Researcher: A lone tryptophan sits in the site on our target, an excisionase family DNA binding protein from Actinomycetes.

The target sequence is MEVYTPSEAAEKLKVPESWLRKKATQRAVPCTFIGKHLRFTAEDLVQIVHEGAQEAVRDKHSDSGGRHTTNRKRRR

The starting nanobody is QVQLVESGGGLVQPGGSLRLSCAASGFSVRDNIMSWVRQAPGEGFEWVSSILPDGTIYDGDSAKGRFTTSRDDAKNTLYLQMSNLQPEDTGVYYCATVVGFDDGHFRHSWGQGTQVTVSS

Folding the sequences together gives this model.
Amino acid sequence: MEVYTPSEAAEKLKVPESWLRKKATQRAVPCTFIGKHLRFTAEDLVQIVHEGAQEAVRDKHSDSGGRHTTNRKRRR
Amino acid sequence: QVQLVESGGGLVQPGGSLRLSCAASGFSVRDNIMSWVRQAPGEGFEWVSSILPDGTIYDGDSAKGRFTTSRDDAKNTLYLQMSNLQPEDTGVYYCATVVGFDDGHFRHSWGQGTQVTVSS
């Protein structure tokens, strides 16, 4: 199982580490604790970057056409 | 300028195979999380698979056992080898990567997509 520190994860996600840590503390992104240390798996990172990832962390498994990108279709 | 161009789609019989390619420019596929996503007619987007910079691959349920994601860093190209295709695999296949992060949400760059049609 590949695991990343918050710094490594933030770098791969191209987000501020402080944002990622805040979201993890709020349980608004998938994450893993190994002992006292916050970590992220490859699956966590994939779910975070896909717009449906936060919803999948909680209880959603299906991303019907109206949930994310379809709602944001802005072709002018 | 991030640009993604998918190719390799087509019409195939059930049980057939296709290899999709995604040629990337403006960034290195080696350094970014790359994903395959598909959209069936009248449906939402379904995540298919991703490959991380370290080469780790995470497959969605629809891809497990049938689709293989790979990357050629020298050609800056992402691949999706699809086998045992079925009619429910019909759709437009896109490759995607994150190009920005604004105010708590990600912006993705998508290619134009390549059509895969599985029909008898």
């Amino acid at each position: 199982m590949e695991v990343y520190t918050p710094s490594e994860a933030a770098e791969k996600l191209k987000v501020p580490e402080s944002w990622l840590r805040k979201k993890a503390t709020q349980r608004a992104v998938p994450c893993t604790f190994i002992g006292k240390h916050l970590r992220f798996t490859a699956e966590d990172l994939v779910q975070i970057v896909h717009e449906g990832a936060q919803e999948a962390v909680r209880d959603k498994h299906s991303d019907s056409g109206g949930r994310h990108t379809t709602n944001r279709k802005r072709r002018r | 300028q991030v640009q993604l161009v998918e190719s390799g789609g087509g019409l195939v019989q059930p049980g057939g195979s296709l290899r999709l390619s995604c040629a990337a420019s403006g960034f290195s596929v080696r350094d970014n999380i790359m994903s395959w996503v598909r959209q069936a007619p009248g449906e939402g987007f379904e995540w298919v698979s991703s490959i991380l910079p370290d080469g780790t691959i995470y497959d969605g349920d629809s891809a497990k056992g049938r689709f293989t994601t790979s990357r050629d860093d020298a050609k800056n190209t992402l691949y999706l080898q699809m086998s045992n295709l079925q009619p429910e695999d019909t759709g437009v296949y896109y490759c995607a990567t994150v190009v920005g992060f604004d105010d708590g949400h990600f912006r993705h760059s998508w290619g134009q997509g390549t059509q895969v049609t599985v029909s008898s």

Modeller: Every structure and outcome here is a computed view of the interface, with no laboratory measurement behind it. Numbering runs sequentially along each chain, without an antibody scheme. That tryptophan, Trp19, meets the binder's CDR3 alongside target Val15 and Pro16. All three CDRs and the binder's framework Trp47 reach the target helix bearing Val46 and Val49.

Researcher: In CDR2, Ser50 touches target Val46, and Leu52 touches Tyr4 and Ala42. CDR3's Phe106 meets target Val15 and Ile48. What does S50T+L52K+F106Y do?

Modeller: It ranks lower than the start, our baseline, and has no reliable pose. Added charge or a hydroxyl may suit these largely nonpolar patches poorly.

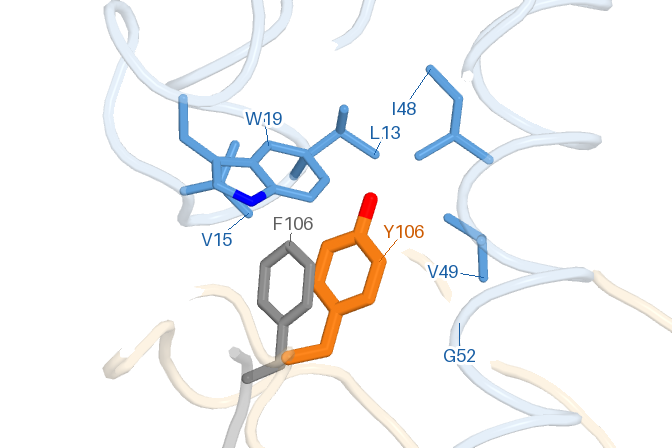
F106Y is shown near target Val15 and Ile48, with the old side chain gray, the new orange and target residues blue. Only one of the repeated predictions is pictured each time, with dashes for its possible hydrogen bonds; only those that persist from model to model count as bonds in the text.

Researcher: And L52Q+G104F, replacing that leucine and a CDR3 glycine that grazes target Trp19?

Modeller: The predicted effect is negative, and the binder's placement is uncertain. Glutamine may be too polar, or phenylalanine may restrict the loop.

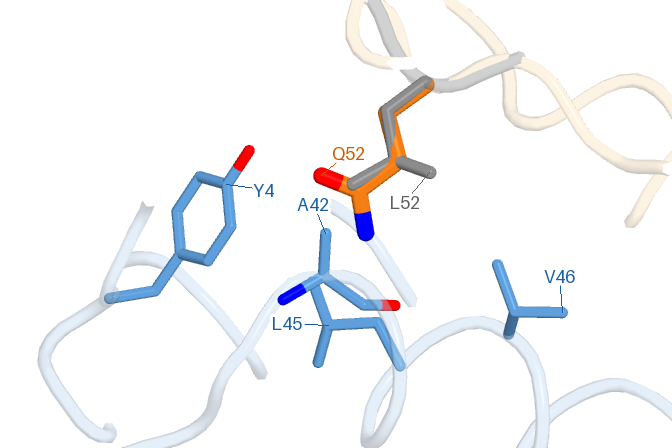
L52Q is overlaid on the earlier pose beside target Tyr4 and Ala42.

Researcher: CDR2's Tyr58 hydrogen-bonds to target Glu43 and rests against it and Val46. CDR3's Phe101 covers target Val15, Pro16 and Trp19. How does Y58K+F101I fare?

Modeller: It is predicted to be deleterious. No dependable pose emerges, so lost aromatic packing is only a possible cause.

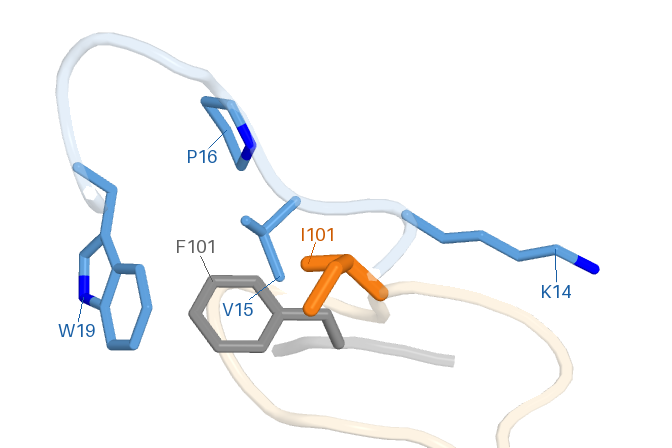
F101I is overlaid on the earlier pose near target Pro16 and Trp19.

Researcher: What about F101V+H108F? CDR3's His108 hydrogen-bonds to the backbone of target Val49.

Modeller: It is predicted to be neutral. Val101 loses target Pro16, while Phe108 spreads over target Val49, Gly52, Ala53 and Ala56, and binder Phe106 also reaches Gly52. The packing changes may cancel.

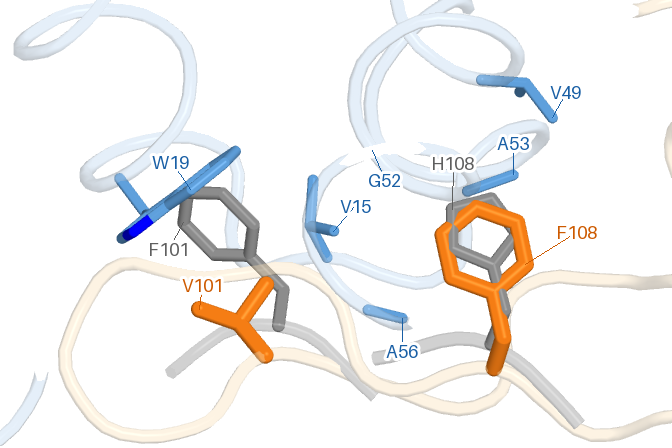
F101V+H108F is shown near target Trp19 and Val49, with the old binder overlaid on the new pose.

Researcher: CDR3's Val98 also touches target Val49. What happens with V98P+H108F?

Modeller: This candidate ranks higher and becomes the baseline. The pose shifts: Pro98 meets target Lys14 and Val49, and Phe108 covers target Val49, Gly52 and Ala53. Binder Tyr58 gains target Ala42, while Leu52 leaves target Tyr4. Small helix residues plausibly leave room for a flat ring, and proline may steady the loop, but neither replacement is isolated.

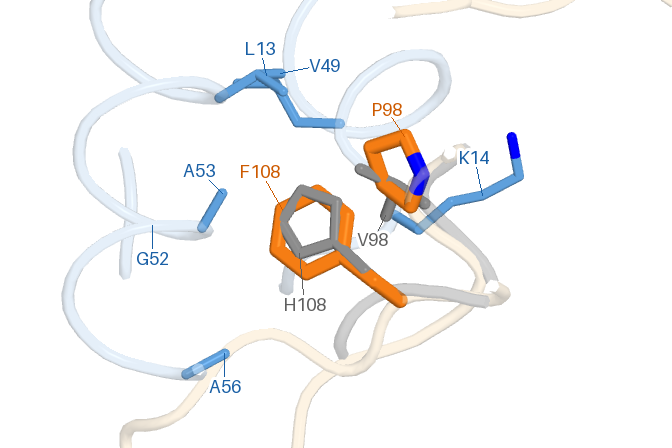
V98P+H108F is shown near target Lys14 and Val49, with the old binder overlaid on the new pose.

Researcher: CDR1's Asn32 hydrogen-bonds to target Lys14, and Tyr58 lies against target Ala42, Glu43 and Val46. What of N32L+Y58D?

Modeller: It brings a large predicted loss, without a trustworthy pose. Leucine's side chain cannot make that bond, and aspartate may repel target Glu43.

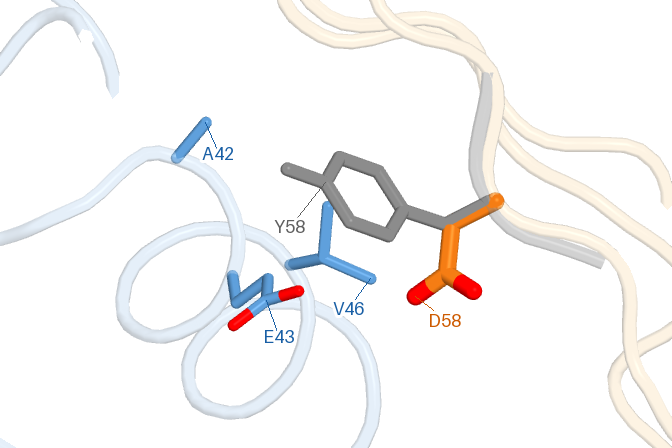
Y58D is overlaid on the earlier pose beside target Ala42, Glu43 and Val46.

Researcher: And P98V+F106L? The proline touches target Lys14 and Val49, and the phenylalanine Val15, Trp19, Ile48 and Gly52.

Modeller: It ranks about level, so the baseline stays. Val98 keeps target Val49 and makes a backbone hydrogen bond with Lys14, while Leu106 touches target Val15 and Val49. That bond might offset the reduced packing.

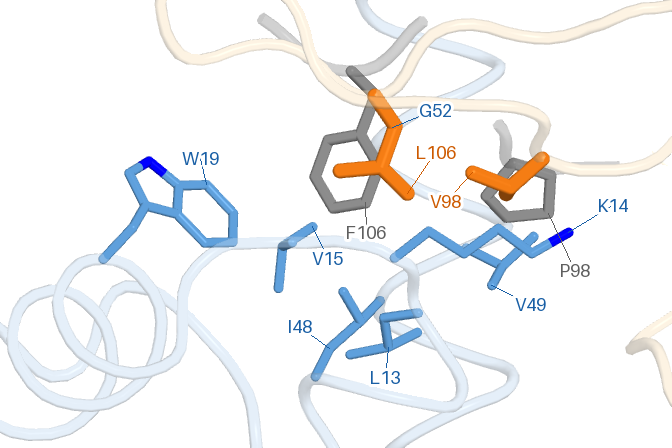
P98V+F106L is shown with target Lys14, Val15 and Val49.

Researcher: Binder Leu52 and Tyr58 share target Ala42 and Val46, with the tyrosine also on Glu43. How does L52I+Y58V compare?

Modeller: The predicted effect is positive, and both replacements carry forward. Ile52 adds target Lys12 and Leu45, and Val58 keeps the tyrosine's partners. Binder Asp54 gains a hydrogen bond to target Tyr4, though Phe106 leaves target Trp19. Compact, beta-branched side chains may seat CDR2 more snugly on the helix.

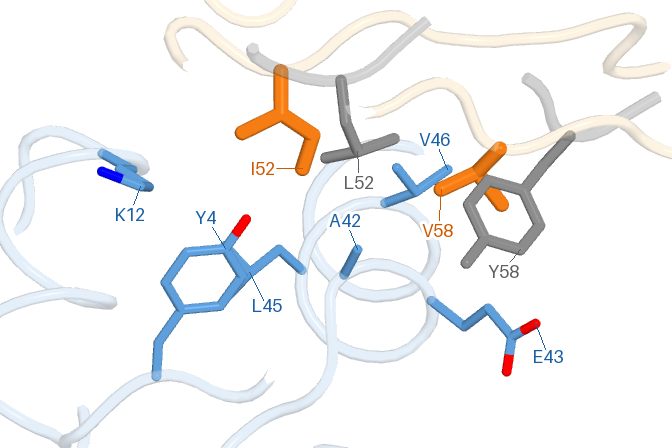
L52I+Y58V is shown with target Lys12, Ala42, Leu45 and Val46.

Researcher: What about V58Y+F101L, changing that valine and the ring on target Val15, Pro16 and Trp19?

Modeller: It ranks far lower. Both positions keep their partners, binder Phe106 gains target Leu13 and Trp19, and Asp54 loses its bond to target Tyr4. The contacts do not readily explain so large a drop.

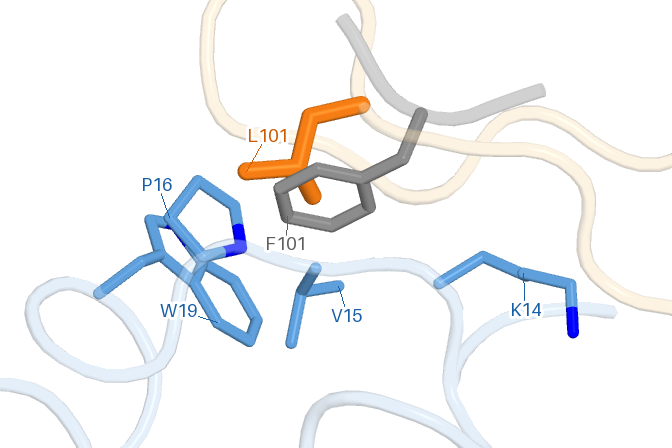
F101L is shown with target Val15, Pro16 and Trp19.

Researcher: Ile52 touches target Lys12, Ala42, Leu45 and Val46, and Phe106 touches target Val15 and Ile48. What does I52L+F106P give?

Modeller: A predicted loss. Leu52 trades target Lys12 and Val46 for Tyr4, and Pro106 trades target Ile48 for Trp19. Thinner helix coverage may outweigh a new backbone hydrogen bond between binder Gly104 and target Trp19.

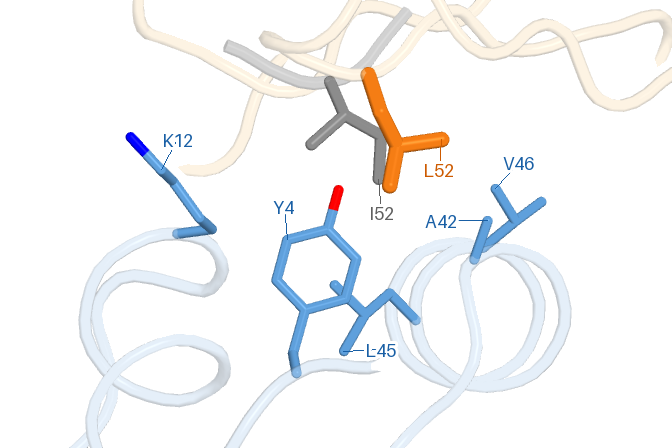
I52L is shown with target Tyr4, Lys12 and Val46.

Researcher: CDR1's Ile33 rests on target Val49, and Val58 on target Ala42, Glu43 and Val46. How about I33V+V58Y?

Modeller: The predicted effect is strongly negative, with no reliable placement. Tyr58 again accompanies a large drop, so it may fit this baseline poorly, although shortening Ile33 could also matter.

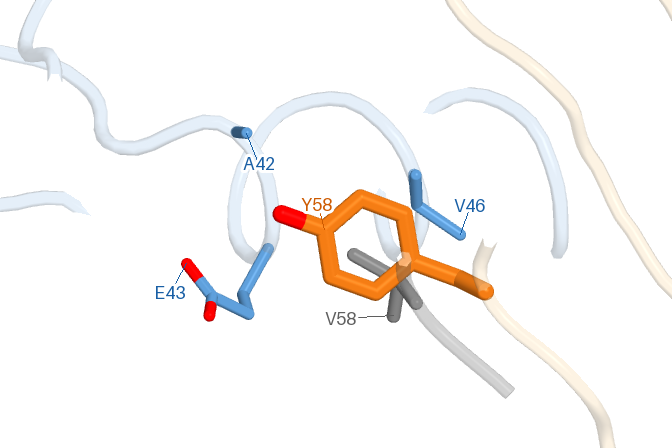
V58Y is shown with target Ala42, Glu43 and Val46.

Researcher: I52F+V58Y+F108H changes both of those CDR2 helix contacts, plus the ring on target Val49, Gly52, Ala53 and Ala56. Where does it rank?

Modeller: Much lower, and its pose is unresolved. Two aromatics might crowd CDR2, while histidine offers a more polar face to a nonpolar patch.

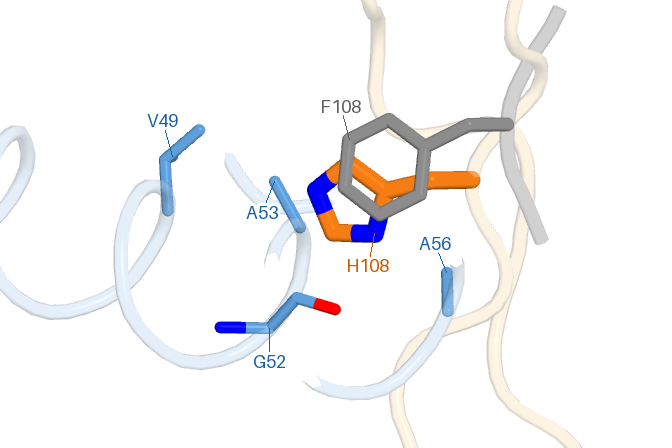
F108H is shown with target Val49, Gly52, Ala53 and Ala56.

Researcher: And I33R+I52L, replacing the isoleucines on target Val49 and around target Leu45?

Modeller: It is predicted to be strongly deleterious. No convincing pose forms, perhaps because arginine brings charge into a hydrophobic contact, though Leu52 may contribute.

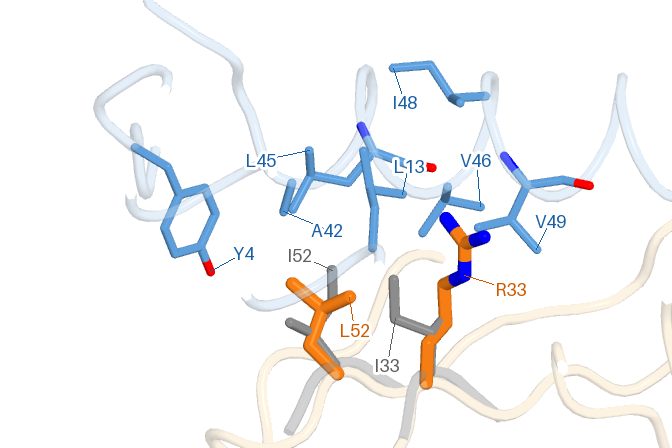
I33R+I52L is overlaid on the earlier pose near target Leu45 and Val49.

Researcher: Asn32 hydrogen-bonds to target Lys14. In CDR3, Val99 has no lasting contact and His105 just brushes target Glu55. What does N32Y+V99I+H105R do?

Modeller: It gives a predicted gain and becomes the baseline. Tyr32 lies against target Lys14, Arg105 forms a salt bridge with target Asp59, and Ile99 has no steady partner. Charge pairing and a ring along the lysine's hydrocarbon stem could both help, but their shares are unknown.

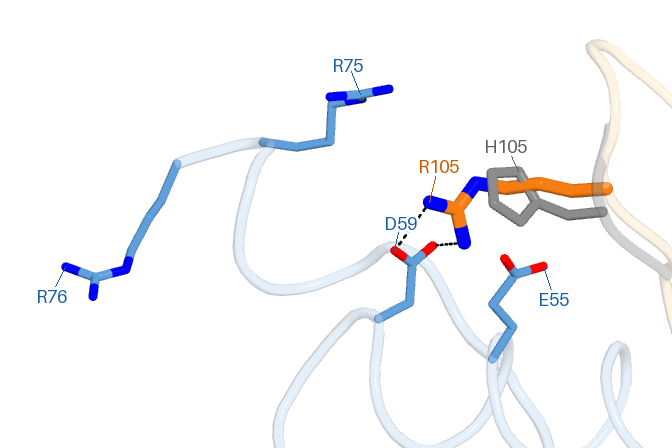
H105R is shown with target Glu55 and Asp59.

Researcher: What about Y32W+I33M+F101V? Tyr32 touches target Lys14, Ile33 target Leu13 and Val49, and Phe101 the target's Trp19 patch.

Modeller: This candidate ranks far lower. Trp32 keeps target Lys14, Met33 exchanges target Leu13 for Leu45 and Val46, and Val101 misses target Pro16. Although binder Phe106 gains contacts, CDR2 loses packing against target Glu2, Tyr4 and Glu43, suggesting a disturbed fit.

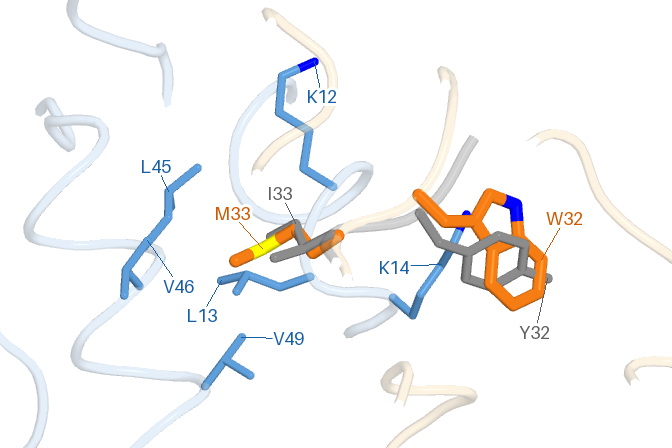
Y32W+I33M is shown with target Leu13, Lys14 and Val49.

Researcher: And F101V+D102E, changing the same ring and a CDR3 aspartate with no persistent target contact?

Modeller: The predicted effect is negative. Val101 again misses target Pro16, and Glu102 stays unengaged. The pose shifts, adding contacts elsewhere, including a backbone hydrogen bond between framework Phe45 and target Gln54. Valine may be too short to span the patch.

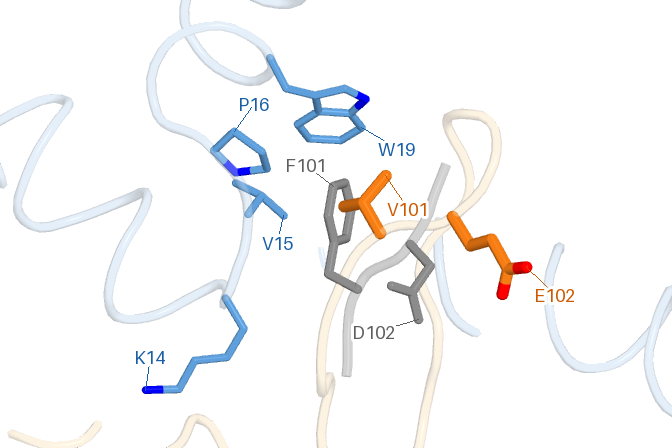
F101V+D102E is shown with target Val15, Pro16 and Trp19.

Researcher: Which design ranks highest overall?

Modeller: The one carrying N32Y+L52I+Y58V+V98P+V99I+H105R+H108F. It ranks far higher than the start, with moderate confidence in its predicted interface.

Its sequence is QVQLVESGGGLVQPGGSLRLSCAASGFSVRDYIMSWVRQAPGEGFEWVSSIIPDGTIVDGDSAKGRFTTSRDDAKNTLYLQMSNLQPEDTGVYYCATPIGFDDGRFRFSWGQGTQVTVSS

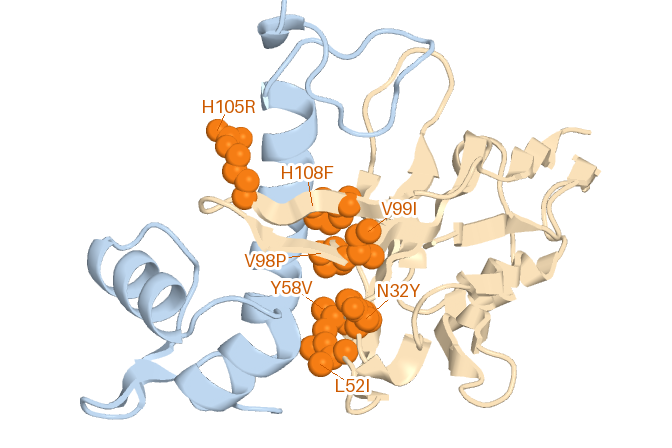
The final complex shows the target in pale blue, the binder in pale orange and the changed side chains as orange spheres.

Researcher: What does this target want from a binder?

Modeller: The predictions favor hydrophobic coverage of the target helix around Val46 and Val49. The binder supplies it with Ile33, Trp47, compact Ile52 and Val58, Pro98, and the rings of Phe106 and Phe108, though Val98 paired with Leu106 appears tolerated. They also favor Phe101 across target Val15, Pro16 and Trp19. Around the edge, the best design sets Tyr32 against target Lys14, hydrogen-bonds Asp54 to target Tyr4, and pairs Arg105 with target Asp59.

Candidates rank lower when they put charge at binder position 33, 52 or 58, or restore Tyr58 to the reshaped CDR2, and shrinking Phe101 never accompanies a gain. Those are the changes to avoid, bearing in mind that the replacements come in groups, so each single-position preference is an inference.